The target is archaeal translation initiation factor 1A, possibly a single domain of it.

Target sequence: MAFGKFKDKSKPNKAKVWIGGEEKVVRVKLPRGREVIGIIAQRCGGSRMIVSCMDGKTRNCKVPGRKRRGLWLREGDAIIVEPWEFDDDKGEVLYKYTDNQVLKLKEMGKLTTSDEEF

Starting minibinder: SEEEEIKKAIILVKFKNKYKKKARKEYKRLLKKNGGKGKKKIKKKVKKLYNKYKRKYKKLKKKLFN

Folding the sequences together gives this model.
């Protein structure tokens, strides 16, 4: 029988939650190194996305060709961006978060968004 | 050109982000002043205060792309 007796209160990139009396693990990939989390603000032609990043910058980001067919990006999606080394105003889309992961990111304080239009 | 259109789109995104940030700050200020109560009413008030910026955004978008 498994023990899992204590929770990590430091809020790691993985968290255990109780839903309906069952323990579930929610895995949330976090940015590493120079990577940043961002929200797609607008799609542009040529597999380009304007991304509002959590570091305060708005970047022109590209989706790599090998990922285009497997990566369905829409305005409002949360993603991981790798800024270009020689042009920090540009970047590459590395990963798209699911809706459940977005909720967890907001709970962890890693994503600050307002879906309300004023 | 494609580069020019991307630059115009970035201008719009930055404008929208700026006024959304101002609106969120005002919402938080009013909510704190009201003891954390009346979220729905305060949200409506902030929305009304900032409707002119929403209209300015739409005009800017039309000017840049039409």

All structures and binding outcomes here were computed, and none was measured.

## Mutant 1: R24Q

Swapping R24 for glutamine in the binder's first helix left predicted binding unchanged. Both side chains rested against the target's S114, so that contact did not appear to need a positive charge. The starting design remained the template, the best design so far and the basis for the next mutant.

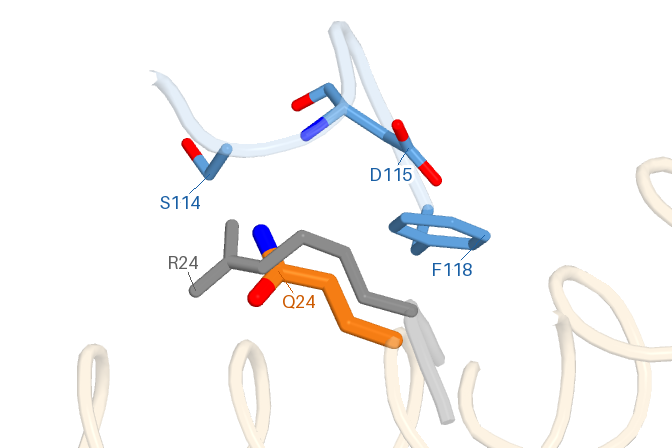
R24Q near target S114, D115 and F118, with the old side chain in gray, the new one in orange and target residues in blue. Each close-up shows one of several predicted models, with close polar atoms joined by dashes; a bond that most other predictions lack is treated as absent in the text.

## Mutant 2: K20L

K20L, a turn earlier on the same helix, was predicted to be tolerated. Lysine had only grazed the target's S114, whereas leucine settled against it. Binder R24 also gained a hydrogen bond to the backbone of target T113, and binder Y50 met target F118. These additions brought no clear benefit, and the swap was dropped.

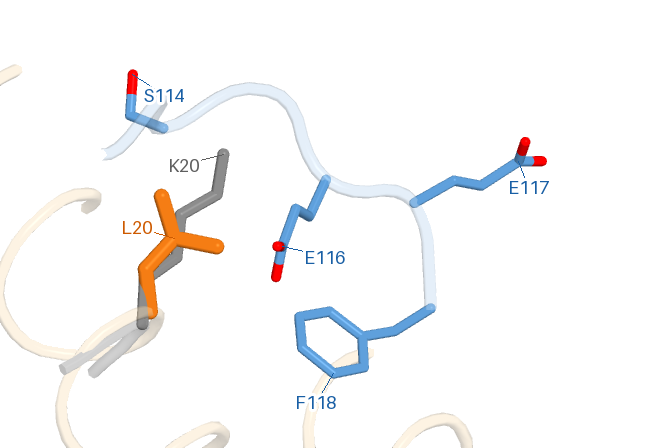
K20L with target S114, E116, E117 and F118.

## Mutant 3: V46H

Predicted binding was reduced by V46H, in the second helix. Valine had offered a compact, nonpolar surface to F118, the target's last residue. With histidine, the binder could not be placed with confidence. The larger, more polar ring may have fitted poorly, though there were no reliable contacts to confirm it.

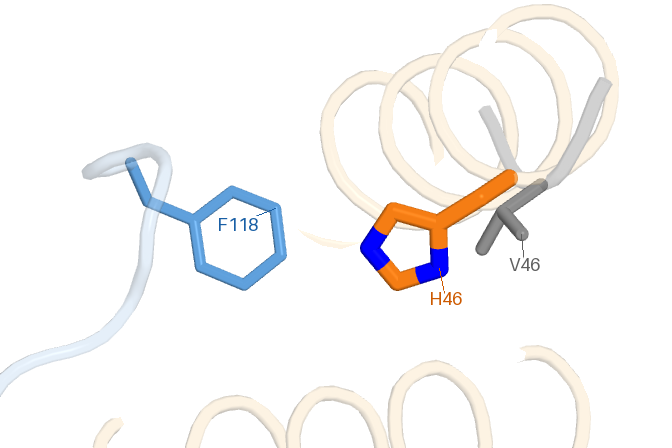
V46H beside target F118.

## Mutant 4: I6Q/N17V

The paired swaps I6Q/N17V came out behind in the prediction. In the template's first helix, I6 lay against target C44 and N60, and N17 hydrogen-bonded to target S52. Glutamine made position 6 more polar, and valine could not supply the side-chain hydrogen bond at 17. The mutant had no dependable docked structure, and either swap, or both, could have been responsible.

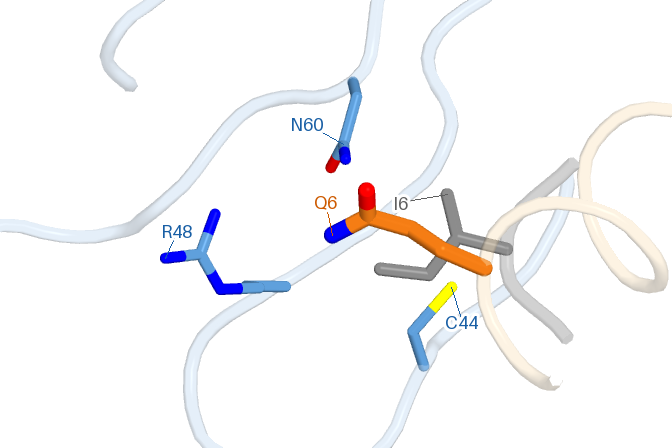
I6Q with target C44, R48 and N60.

## Mutant 5: V46Y

V46Y was predicted to be damaging. Tyrosine can in principle stack on a phenylalanine, but here valine's contact with target F118 gave way to an uncertain binding position. Together with the histidine result, this suggested too little room for a ring at binder position 46.

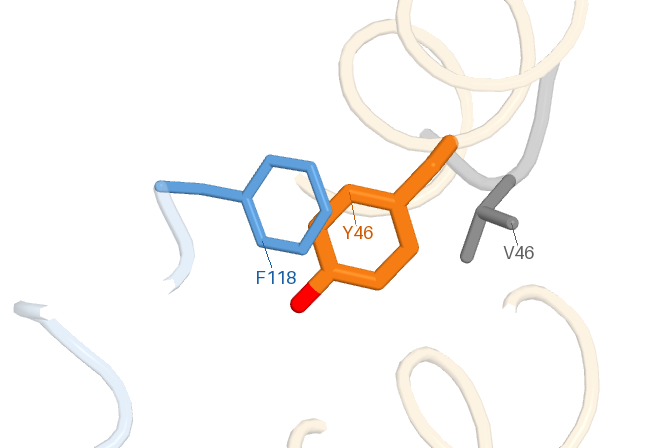
V46Y beside target F118.

## Mutant 6: K14R/N51K

With K14R/N51K, predicted binding stayed level. In the first helix, arginine kept lysine's contact with target T58 and added a hydrogen bond to its backbone and a salt bridge to target D89. Position 51, in the second helix, made no lasting target contact with either side chain. The contacts did not explain the lack of gain, and neither swap was kept.

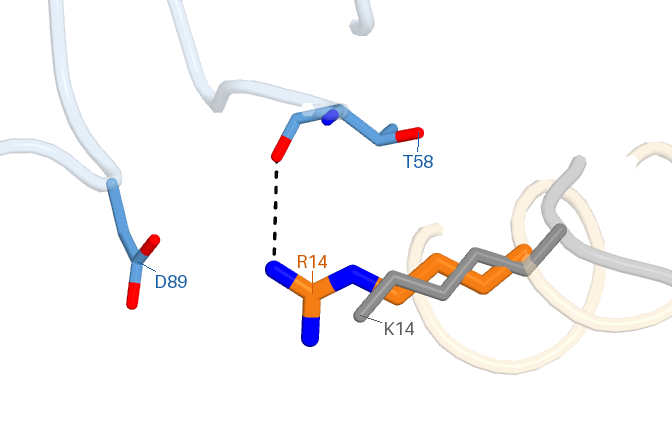
K14R with target T58 and D89.

## Mutant 7: E5Y/I10M

E5Y/I10M, both in the first helix, improved predicted binding. E5 had made no consistent contact, but tyrosine lay against target C44 and hydrogen-bonded to target Q42. I10 had touched target I50, and methionine kept that contact while reaching T58, R59 and N60.

An aromatic ring and a long, flexible side chain plausibly covered more of the target's strands, although their contributions could not be separated. This mutant became the template.

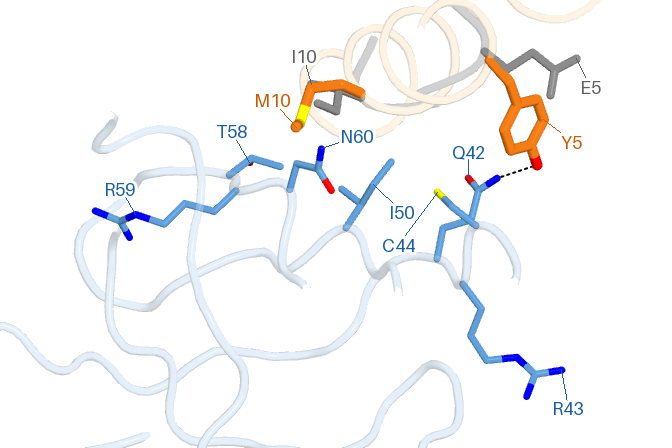
E5Y/I10M with target Q42, C44, I50, T58, R59 and N60.

## Mutant 8: I6D

The predicted effect of I6D was strongly positive. Isoleucine had been lying against target C44, R48 and N60. Aspartate kept those neighbors while forming a salt bridge with R48 and a hydrogen bond with N60. Binder A9 also came into contact with target I50, though binder Y5 lost its hydrogen bond to target Q42.

A short acidic side chain probably suited this charged, polar spot because it could pair with groups that isoleucine merely covered. I6D joined the template.

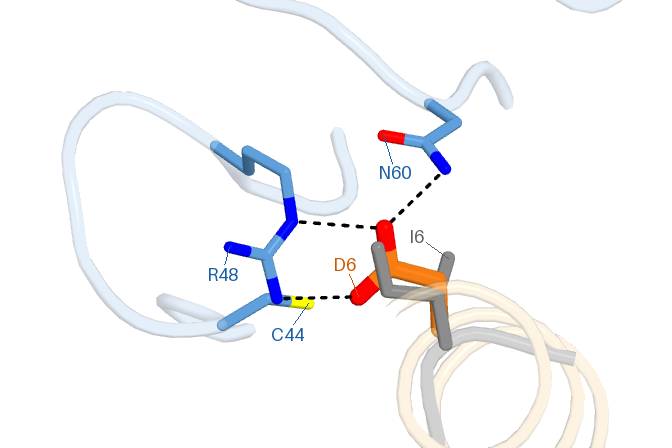
I6D with target C44, R48 and N60.

## Mutant 9: K14R

On its own, K14R left predicted binding unchanged. As before, arginine went beyond lysine's simple contact with target T58, bonding to its backbone and pairing with target D89. Such bonds may barely repay the cost of shedding water and holding a flexible side chain still. The template kept its lysine.

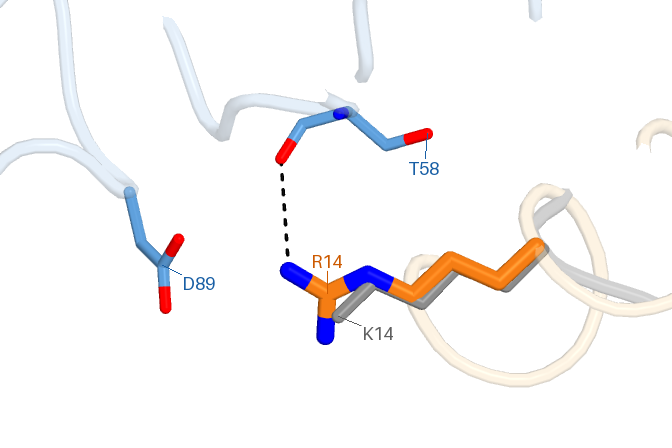
K14R with target T58 and D89.

## Mutant 10: V46A

V46A was tolerated in the prediction, but was not carried forward. Alanine still touched target F118, as valine had. Although the rings had been tried on an earlier template, the pattern suggested that binder position 46 could lose bulk more easily than gain it.

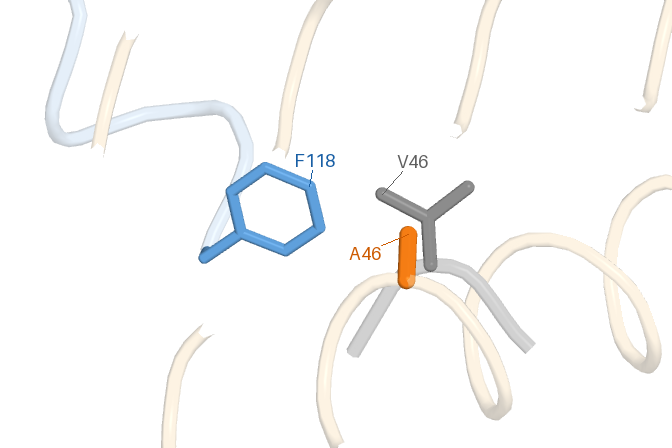
V46A beside target F118.

## Mutant 11: E2D/K14V

The prediction put E2D/K14V on a par with the template. Near the start of the first helix, the shorter aspartate preserved glutamate's contact and salt bridge with target R48. Valine at 14 lay against target T58, as lysine had, suggesting that this contact needed no charge. Neither swap was retained.

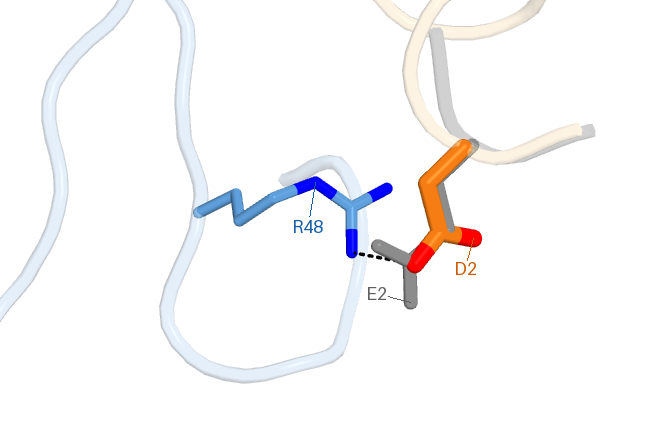
E2D beside target R48.

## Mutant 12: Y50F

Y50F, in the second helix, made no clear difference to predicted binding. Both rings sat against target F118, so the tyrosine hydroxyl seemed dispensable. The template stayed as it was.

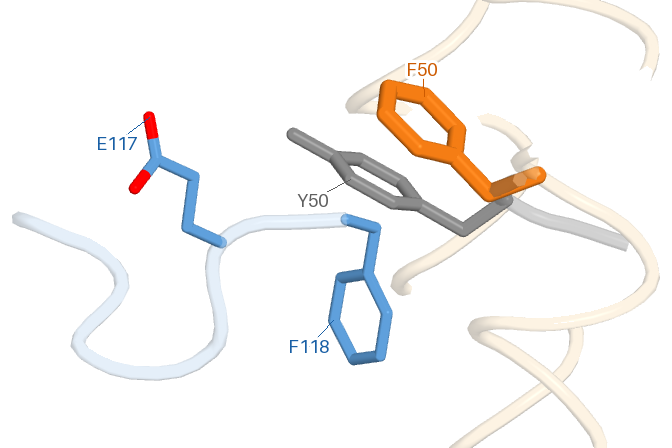
Y50F with target E117 and F118.

## Mutant 13: R24Q

R24Q, now combined with the accumulated swaps, was predicted to be advantageous. Arginine had only brushed target S114, while glutamine lay against target F118, and the whole binder shifted. Binder Y5 picked up target G45 and G46, and binder D6 gained a salt bridge to target K90. In exchange, D6 lost its packing against C44 and N60, and binder E2 its packing against R48.

The benefit may have come from this repositioning as much as from glutamine itself. The same swap had been neutral in the starting design, a reminder that an effect depends on its surroundings. R24Q entered the template.

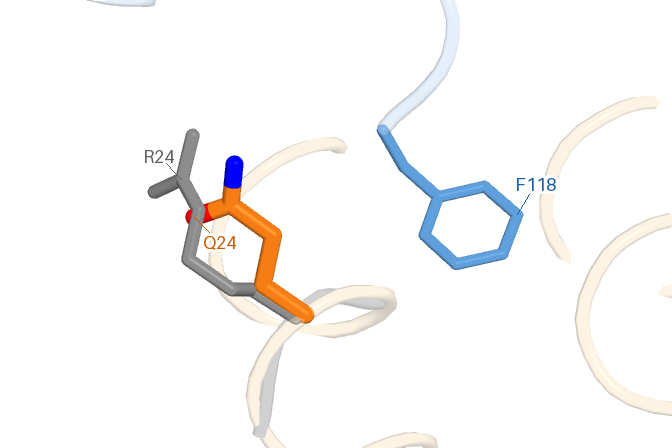
R24Q beside target F118, with the old binder laid onto the new pose.

## Mutant 14: A9L/K20L

A9L/K20L fell far behind in the prediction. In the first helix, alanine had sat against target C44 and N60, and leucine extended to R48 and I50 as well. At position 20, lysine's hydrogen bond to the backbone of target G56 and its packing on F118 gave way to glancing contacts.

Binder Q24 took up a bond to G56, but E2 lost its salt bridge with target R48, D6 its packing on R48, and Y5 its contact with target G46. Crowding at 9 and the lost bond at 20 were both plausible causes, and this mutant could not distinguish them.

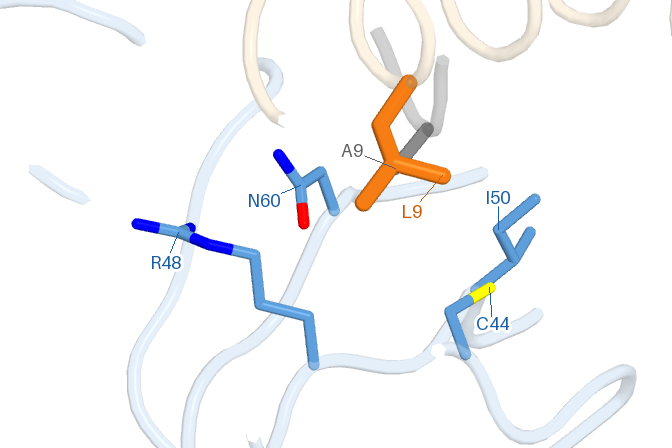
A9L with target C44, R48, I50 and N60.

## Mutant 15: Y57R

Y57R reduced predicted binding. This tyrosine in the second helix had only skimmed target Q42 and I50, and arginine made no stable contact. The binder moved, undoing much of the rearrangement seen with R24Q: Y5 left target G45 and G46, and D6 lost its bridge to target K90, while the earlier packing of E2 and D6 returned. The ring may have helped hold the binder in position despite touching so little.

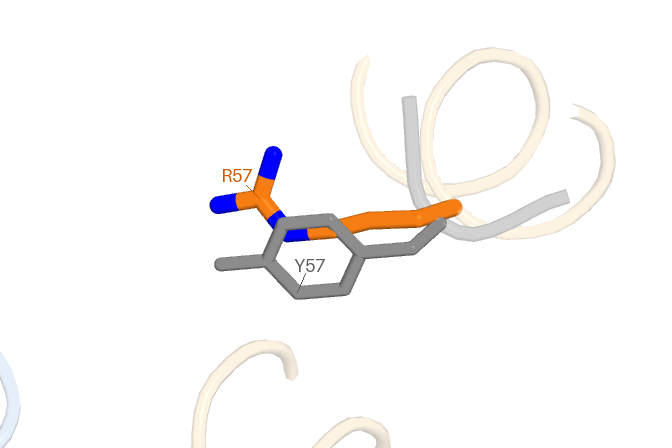
Y57R, with the old binder laid onto the new pose and no target residue close enough to draw.

## Mutant 16: A9L

Alone, A9L had a strongly negative predicted effect. Leucine again added target R48 and I50 to alanine's contacts with C44 and N60. Binder Y5 lost target G46 and gained a hydrogen bond to the backbone of G45.

This swap was therefore enough to cause a large predicted loss without K20L. The helix probably lay too close to the target here to accommodate leucine, however many residues it touched.

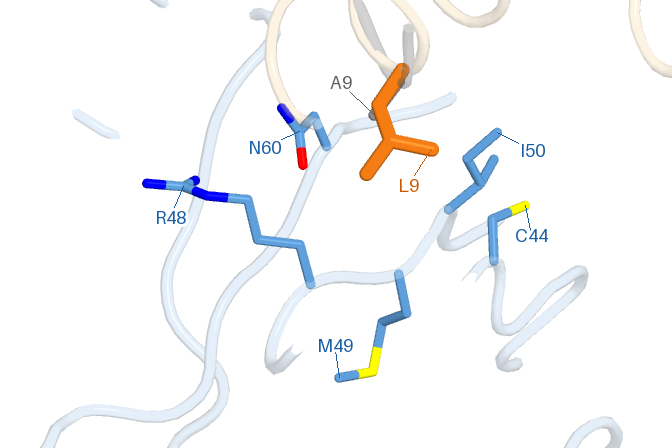
A9L with target C44, R48, M49, I50 and N60.

## Mutant 17: K56L

Predicted binding was unchanged by K56L. Neither side chain at this second-helix position engaged the target consistently. A salt bridge appeared between binder K43 and target E117 without a clear benefit, and the swap was left out.

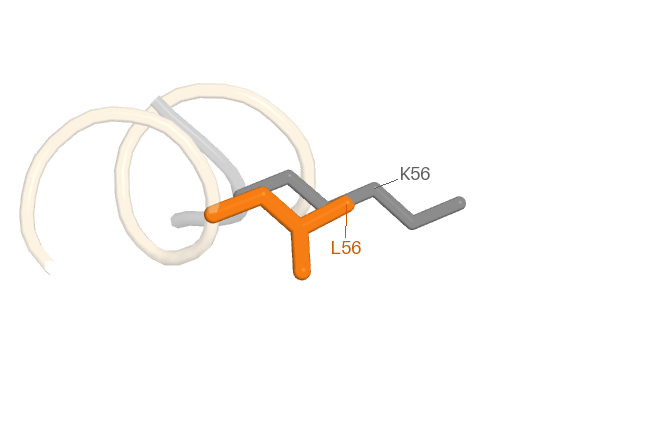
K56L, with no target residue close enough to draw.

## What the predictions favor

The best design was mutant 13, carrying E5Y/I6D/I10M/R24Q. Its modelled interface was confident, and its predicted binding was far better than that of the starting design.

Final sequence: SEEEYDKKAMILVKFKNKYKKKAQKEYKRLLKKNGGKGKKKIKKKVKKLYNKYKRKYKKLKKKLFN

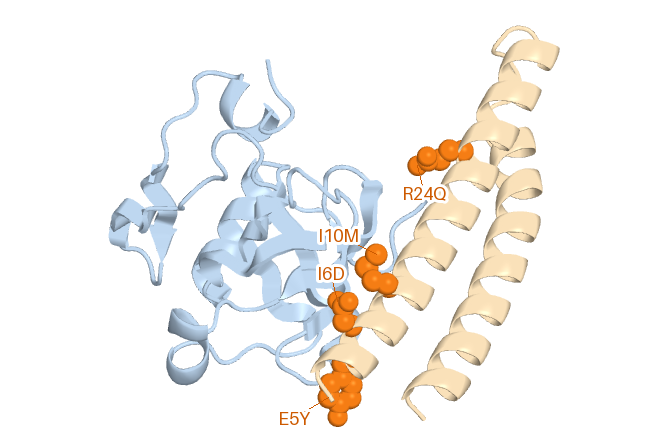
The final complex, with the target in pale blue, the binder in pale orange and the side chains that differ from the start as orange spheres.

Along the target's strands, the predictions favor an acid at binder position 6, where aspartate paired with target R48 and K90 and hydrogen-bonded to N60. An acid at 2 also reached R48, and either length was tolerated when tested. Position 9 should stay small. Tyrosine at 5 and methionine at 10 were favored as a pair, ending up over target C44 to G46 and against N60 and K90, respectively. Farther along, binder V13 covered target I50 and T58 to N60, while N17 and K20 bonded to the target's backbone, though their individual worth in this pose was not established.

The other center of the interface was target F118, surrounded by binder K20, A23, Q24, Y27, K43, V46, K47 and Y50. Here the predictions favor glutamine at 24 once the other swaps are present, accept valine or alanine at 46, and accept tyrosine or phenylalanine at 50.

They argue against leucine at 9, rings at 46, arginine in place of Y57, and the I6Q/N17V combination. Positions 14, 51 and 56 accepted the swaps tried but offered no predicted gain, even when new contacts appeared.